Side-chain swaps in a nanobody against a Fulvivirga HTH domain-containing protein

A small, highly charged protein poses an awkward chemical problem. Its polar groups are well solvated, so a binder must replace the water it displaces with suitable partners while finding enough nonpolar surface to bury. The target here was an HTH domain-containing protein from Fulvivirga, possibly just one domain of it, and the binder was a nanobody (VHH).

Target sequence: MTNDEKRNLYLRLDRMIRMKYKGGASALANRLGVSRSTFFRCIEEMKSMGAPIYYNELSQRYCYEEEGSFAFGFIRDITLERRD

Starting nanobody: EVQLVESGGGLVQAGGSLRLSCAASGRGISLNEMGWFRQAPGKERTFVARIDWSSGSTYYADSVKGRFTISRDNAKNTVYLQMNSLKPEDTAIYYCAAELSVSPTFVKVYWGQGTQVTVSS

This is the structural model for those sequences.
């Protein structure tokens, strides 16, 4: 999976969480077009980046513990592009 | 401020019945789901039953199917748990849970303080 495909996967899962999509791992993996193992890896990777994802057993969906969104902001290139 | 108020717990003989209630109160409540969980001494809290607020669809843990019935009163933002044919293993603190929409893109789950159910043999 390319870095762009992986970034797209994170943003799609973020949107599913914020849009309150119902379903467990199998249902969401199917919607994303990935295996269950790829889905769980995606969840763990997003958590390691600070996304407060949990499975809501009451409503049977993935949720955030805090209001927010997962996003890759643009990098202001003061040091990379350098110069200005 | 959202509050969940549980009632109806108590001591009952095996084979008996109890009815639990949980009312959700607060300004601008948008309920998505309500349900019941329970925690026996020294064990993890486990799912008992839930009801989807808009559709009324119900779901139960296998251990309570056929004995417990969850229902709702939409006008009162209240969920009920009718517990029949109670067994000593049903002894636990029963917690009400409610999921509310805080915004179009964010939900929050609120928990009650719990009500004790004790089933003696």
């Amino acid at each position: 999976m390319t870095n762009d495909e992986k970034r797209n996967l994170y943003l799609r899962l973020d949107r599913m969480i914020r849009m309150k999509y119902k379903g467990g791992a199998s249902a969401l993996a199917n919607r994303l077009g990935v295996s269950r193992s790829t889905f769980f890896r995606c969840i763990e990777e997003m958590k390691s980046m600070g996304a407060p994802i949990y499975y809501n057993e009451l409503s049977q969906r993935y949720c955030y513990e805090e209001e927010g969104s997962f996003a890759f902001g643009f990098i202001r290139d003061i040091t990379l592009e350098r110069r200005d | 401020e959202v509050q969940l108020v549980e009632s109806g717990g108590g001591l009952v003989q095996a084979g008996g019945s109890l009815r639990l209630s949980c009312a959700a109160s607060g300004r601008g409540i948008s309920l998505n789901e309500m349900g019941w969980f329970r925690q026996a001494p020294g064990k993890e809290r486990t799912f008992v039953a839930r009801i989807d607020w808009s559709s009324g669809s119900t779901y139960y843990a296998d251990s309570v199917k056929g004995r417990f019935t969850i229902s709702r009163d939409n006008a009162k933002n209240t969920v009920y748990l009718q517990m029949n044919s109670l067994k000593p293993e049903d002894t636990a603190i029963y917690y009400c849970a409610a999921e509310l929409s805080v915004s179009p893109t964010f939900v929050k789950v609120y928990w009650g303080q719990g009500t004790q159910v004790t089933v003696s043999s």

All structures, and all judgments of whether a change helped or hurt binding, came from computation rather than measurement. Residues are numbered sequentially along each chain, not by an antibody scheme. Every swap was made in the binder, and each design was built from and compared with the baseline, meaning the best design up to that point. The starting nanobody had no reliably modelled position on the target.

Design 1 carried Arg50His and Asp52Glu in CDR2, and its predicted affinity fell relative to the baseline. The swaps replaced a long cation with a mostly neutral ring and lengthened an acid. Neither version settled on the target, so no contact could explain the decline.

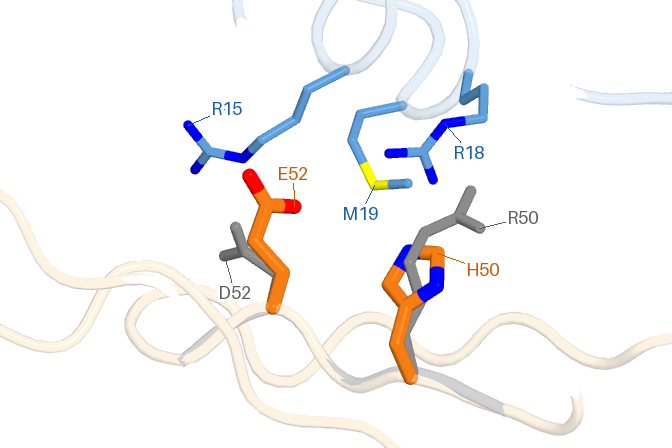
Arg50His and Asp52Glu near target Arg15, Arg18 and Met19, with the old binder laid onto the new pose, old side chains gray, new ones orange and target residues blue. In every panel, a dashed line is a polar contact in that particular model; a bond that most other predictions lack is treated as absent in the text.

Design 2 introduced Pro104Met and Phe106Trp in CDR3, and the result was a decline in predicted binding. Both side chains grew and the loop lost a proline's constraint, but the added nonpolar surface produced no dependable binding mode.

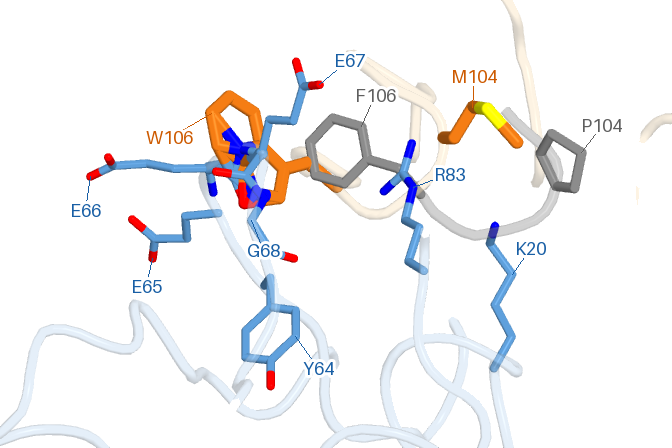
Phe106Trp and Pro104Met with target Lys20, Tyr64, Glu65, Glu66 and Glu67.

In design 3, Gly35Leu in CDR1 and Phe106Tyr in CDR3 probably impaired recognition, according to the model. One put bulk where there had been no side chain, and the other added a hydroxyl to a ring. The binder's placement stayed uncertain.

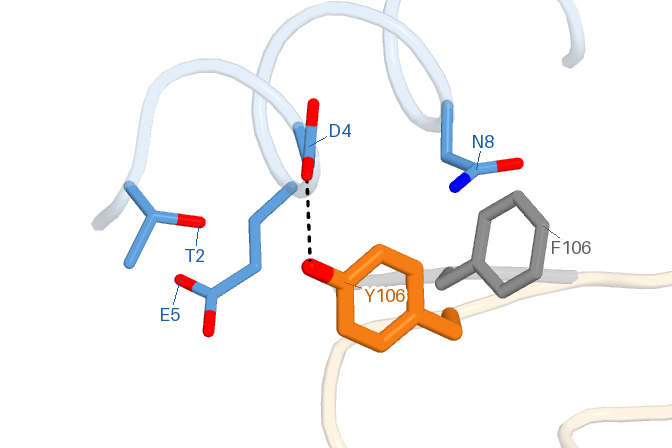
Phe106Tyr near target Thr2, Asp4, Glu5 and Asn8, with the old binder laid onto the new pose.

Design 4, with Glu33Thr in CDR1 and Val109Ala in CDR3, was predicted to bind less avidly than the baseline. Removing a charge and trimming a hydrophobic side chain left the complex unresolved, with no contacts to interpret.

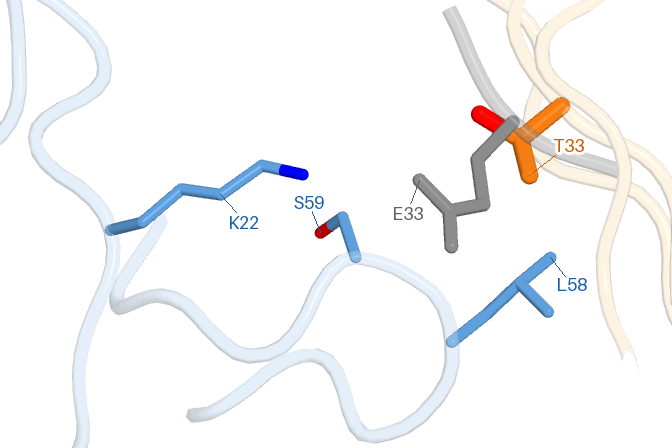
Glu33Thr with target Lys22, Leu58 and Ser59.

For design 5, Glu33His and Pro104Val gave a predicted loss of affinity. The CDR1 acid became an imidazole and the CDR3 proline became a branched residue. With no trustworthy structure, the cost could not be assigned to either.

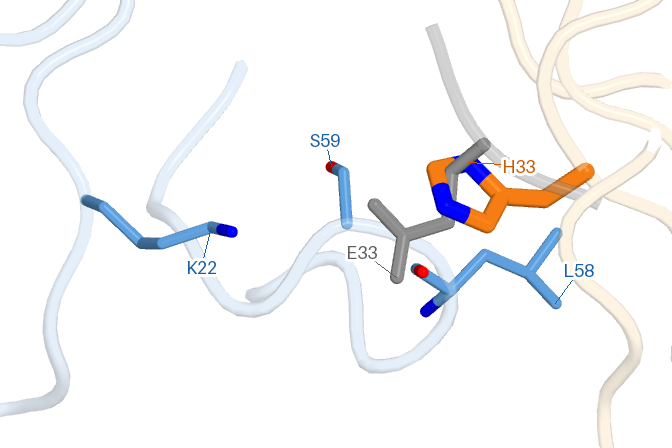
Glu33His with target Lys22, Leu58 and Ser59.

Design 6 combined Pro104Thr with Val107Pro, and computed affinity decreased. In effect the proline moved along CDR3, changing where the backbone was restrained, but the binder still found no definite seat.

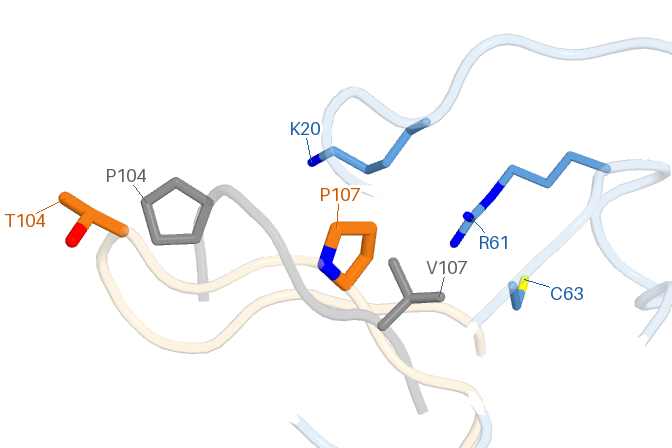
Val107Pro and Pro104Thr with target Lys20, Arg61 and Cys63.

Design 7 brought in Glu99Gly and Pro104Lys, and modelled binding declined. CDR3 became more positive and presumably more flexible, again without a reliable interface. The starting sequence remained the baseline.

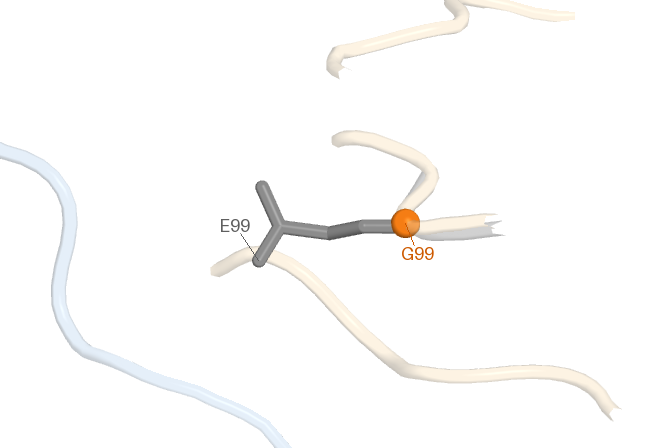
Glu99Gly with the old binder laid onto the new pose and no target residue close enough to be drawn.

In design 8, Asn32Asp in CDR1 and Ala97Pro at the base of CDR3 probably enhanced recognition, by the model's estimate. A credible complex now appeared. Binder Pro97 rested against Leu58, in a target loop between strands, while Asp32 only grazed target Lys20. Proline may have supplied a rigid nonpolar surface for the leucine, and the acid may have suited the nearby positive charge, but their effects were not separated. Both swaps were carried forward.

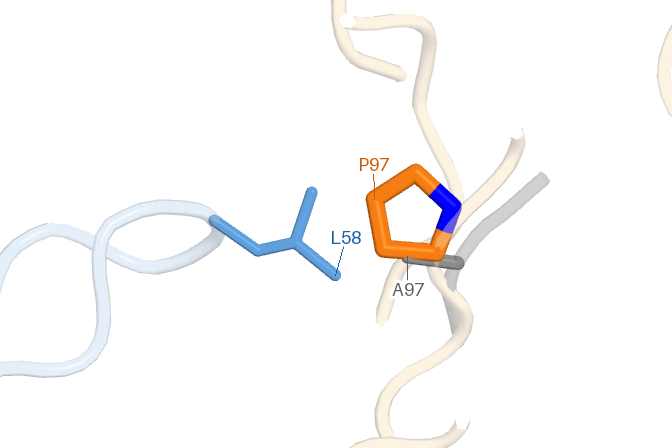
Ala97Pro with target Leu58.

Design 9, with Arg50Leu in CDR2 and Ser103Thr in CDR3, was expected to bind far less avidly than this new baseline. Binder Arg50 had lain against target Leu58 and hydrogen-bonded to Gln60, while binder Ser103 had hydrogen-bonded to target Glu67. The variant had no reliable placement. Leucine offered no hydrogen-bonding side chain, and threonine's extra methyl may have disturbed the serine's geometry, but either could have been responsible.

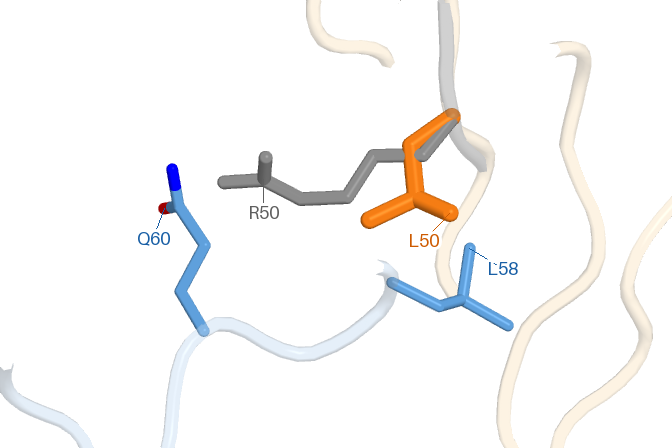
Arg50Leu near target Leu58 and Gln60, with the variant laid onto the earlier design's pose.

For design 10, Glu99Ile and Val107Gln in CDR3 meant a large predicted loss of affinity. Binder Glu99 had hydrogen-bonded to target Asn56 and Ser59 and formed a salt bridge with Arg61, and binder Val107 had leaned on target Lys20. The defined complex disappeared. Isoleucine could make none of the carboxylate's polar interactions, a plausible cause, although the longer glutamine may also have fitted poorly.

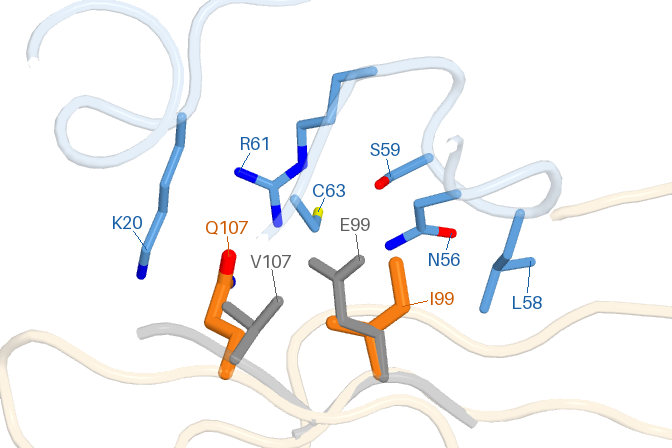
Val107Gln and Glu99Ile near target Lys20, Asn56, Ser59 and Arg61, with the variant laid onto the earlier design's pose.

Design 11 carried Glu33His and Val107Thr, and predicted affinity rose greatly over the baseline. In CDR1, His33 gave up the glutamate's salt bridge with target Lys22 but stayed against Leu58 and Ser59. In CDR3, Thr107 kept valine's contact with target Lys20 and added a hydrogen bond to Arg61. Threonine has nearly valine's shape, so it plausibly gained a polar partner without disturbing the fit. Glu33His had also appeared in the unfavorable design 5, with a different partner and background, so its own contribution remained unclear. Both swaps entered the baseline.

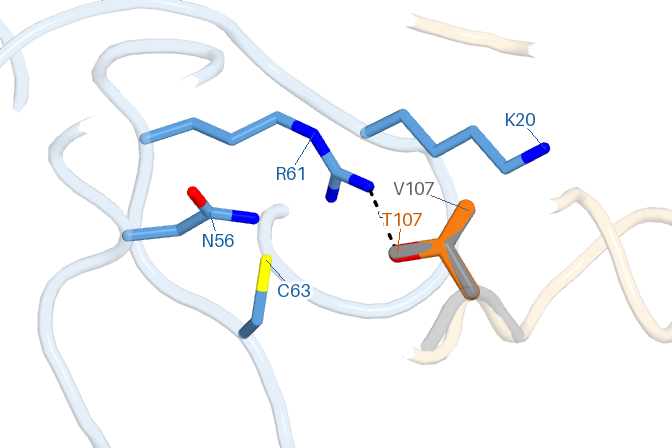
Val107Thr with target Lys20, Asn56, Arg61 and Cys63.

Design 12 introduced Pro104Asp and Thr107Gly, and a steep decline in modelled binding followed. Binder Pro104 had only brushed target Arg18 and Lys20, whereas Thr107 had engaged both Lys20 and Arg61. The variant could not be placed reliably, despite putting an acid near basic residues. Glycine removed the side chain that made those contacts, and both swaps may have loosened CDR3.

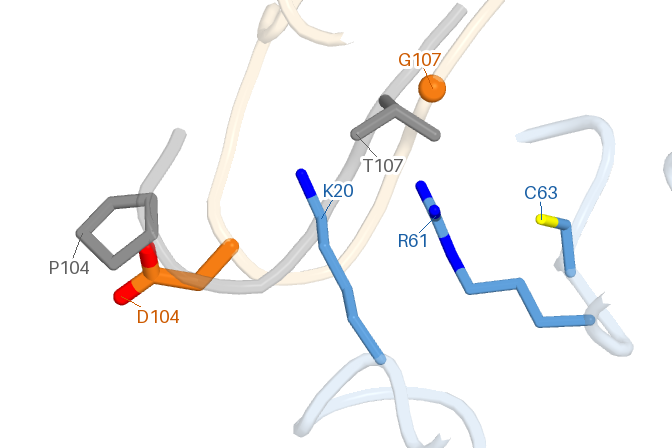
Thr107Gly and Pro104Asp with target Lys20, Arg61 and Cys63.

In design 13, Tyr59Phe in CDR2 and Val109Trp in CDR3 probably impaired recognition severely, as the model saw it. Binder Tyr59 had made only glancing contact with target Lys22, and binder Val109 with target Tyr54 and Asn56, yet the complex became ill-defined. Such light contacts did not explain the size of the drop, though tryptophan may have been too large for the space.

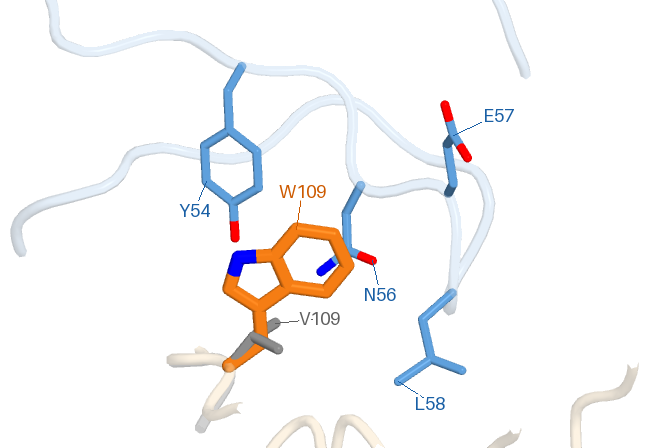
Val109Trp with target Tyr54, Asn56, Glu57 and Leu58.

Design 14, with Ala98Ser and Ser103Lys in CDR3, was predicted to bind much less avidly than the baseline. Position 98 stayed at the fringe of target Leu58. Binder Lys103 lay against target Glu67 and replaced the serine's hydrogen bond with a salt bridge, and binder Arg50 gained a hydrogen bond to the Leu58 backbone. However, binder Thr107 lost its contact with target Lys20. The longer lysine may have displaced the loop, and an exposed ion pair often repays little, but the contacts accounted only partly for the outcome.

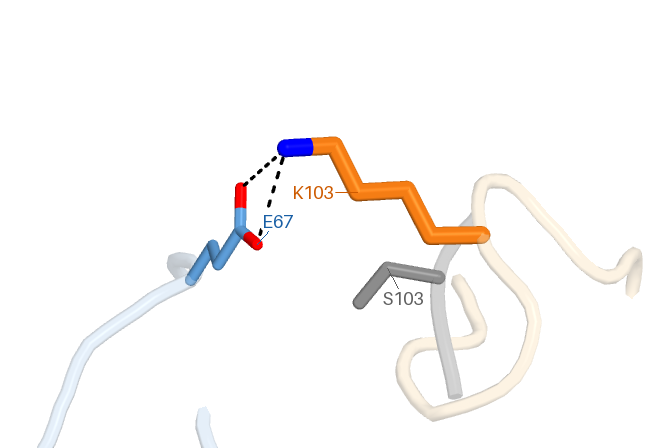
Ser103Lys with target Glu67.

For design 15, Pro97Ala and Thr105Pro in CDR3 gave a large loss in predicted affinity. Both positions kept their target neighbors, Leu58 and the helical Arg18 respectively, while the surroundings shifted. Binder Arg50 left target Gln60 and bonded to the Leu58 backbone, and binder Phe106 exchanged target Glu65 for Gly68. Binder Thr107 gained a backbone hydrogen bond to target Tyr54 but again lost Lys20. Relocating a proline probably reshaped CDR3, though neither swap was tested alone.

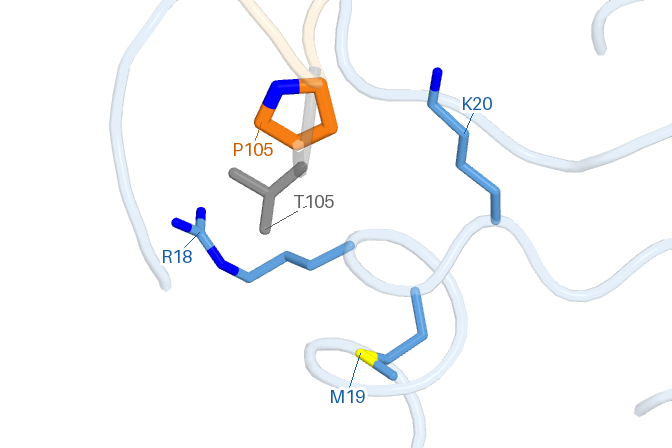
Thr105Pro with target Arg18, Met19 and Lys20.

Design 16 paired Arg50Thr in CDR2 with Val102Leu in CDR3, and computed affinity increased over the baseline. Binder Arg50 had touched target Leu58 and hydrogen-bonded to Gln60, but its charge sat close to target Lys22. Thr50 removed that like-charge pairing, gave up Gln60, kept the Leu58 contact and hydrogen-bonded to that residue's backbone. Elsewhere, binder Phe47, Tyr59 and Val109 came to rest against target Glu57, Gln60 and Leu58, respectively. A small polar residue may have let the target loop sit closer, which would also fit the poor showing of the larger histidine and leucine in designs 1 and 9. Position 102 had no steady target contact before or after, though an indirect effect remained possible. Both swaps were kept.

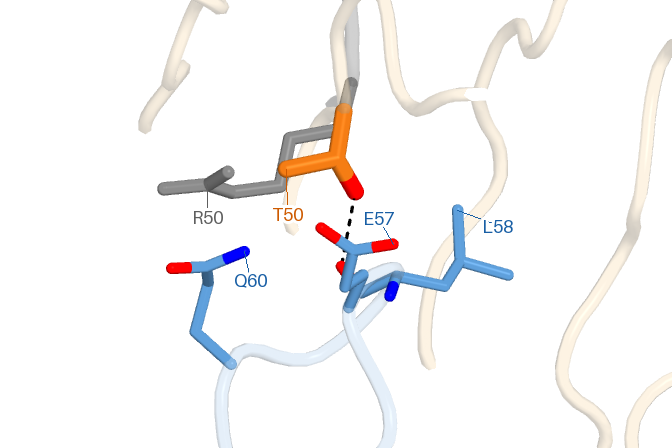
Arg50Thr with target Glu57, Leu58 and Gln60.

Design 17 introduced Glu99Leu and Ser103His in CDR3, and predicted binding declined sharply. The swaps removed the carboxylate that joined target Asn56, Ser59 and Arg61, along with the hydroxyl that held target Glu67, and no dependable complex remained. As in design 10, a hydrocarbon probably could not satisfy that polar cluster, though the bulkier histidine may have shared the blame.

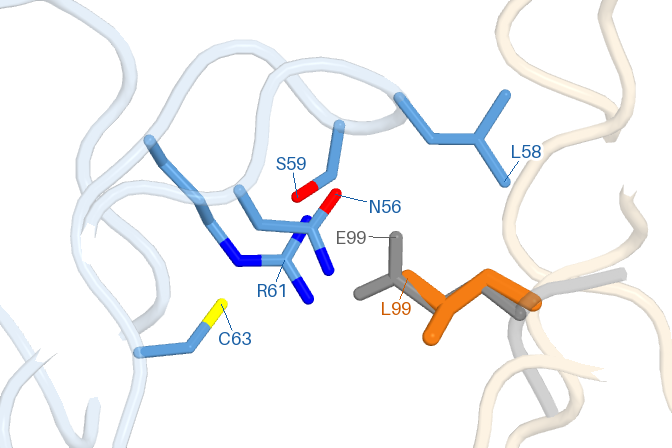
Glu99Leu with target Asn56, Leu58, Ser59 and Arg61.

Design 16 was the best overall, with a confidently modelled interface and far better predicted binding than the start. It carried Asn32Asp, Glu33His, Arg50Thr, Ala97Pro, Val102Leu and Val107Thr.

Final nanobody: EVQLVESGGGLVQAGGSLRLSCAASGRGISLDHMGWFRQAPGKERTFVATIDWSSGSTYYADSVKGRFTISRDNAKNTVYLQMNSLKPEDTAIYYCPAELSLSPTFTKVYWGQGTQVTVSS

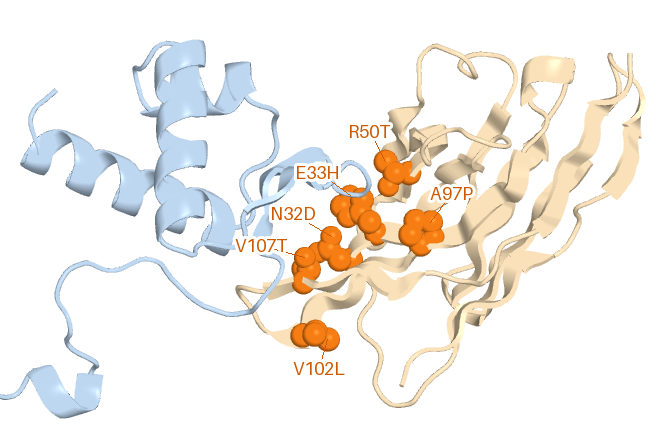
The whole final complex, with the target pale blue, the binder pale orange and side chains that differ from the start as orange spheres.

The predictions favored a close-fitting cradle for target Leu58, formed by binder His33, Thr50, Pro97, Val109 and framework Phe37. Beside it, the binder's aromatic Phe47 and Tyr59 covered target Glu57 and Gln60. Polar partners surrounded this core: an acid at binder position 99 for target Asn56, Ser59 and Arg61, and another at 52 for target Lys22. Small hydroxyl side chains suited binder positions 50, 101, 103 and 107, bonding respectively to the target's Leu58 backbone, Lys20, Glu67 and Arg61, with Thr107 also resting on Lys20. Binder Thr105 met target Arg18, and the ring of Phe106 lay along target Glu65 to Glu67.

Because swaps always came in pairs, these preferences remained inferences. The predictions argued against removing the acid at binder position 99, enlarging 103 or 109, replacing Pro104 or otherwise rearranging the CDR3 prolines, and holding a positive charge near target Lys22. They favored compact side chains that preserved the fit around target Leu58 and Lys20 over new salt bridges or hydrogen bonds gained at its expense.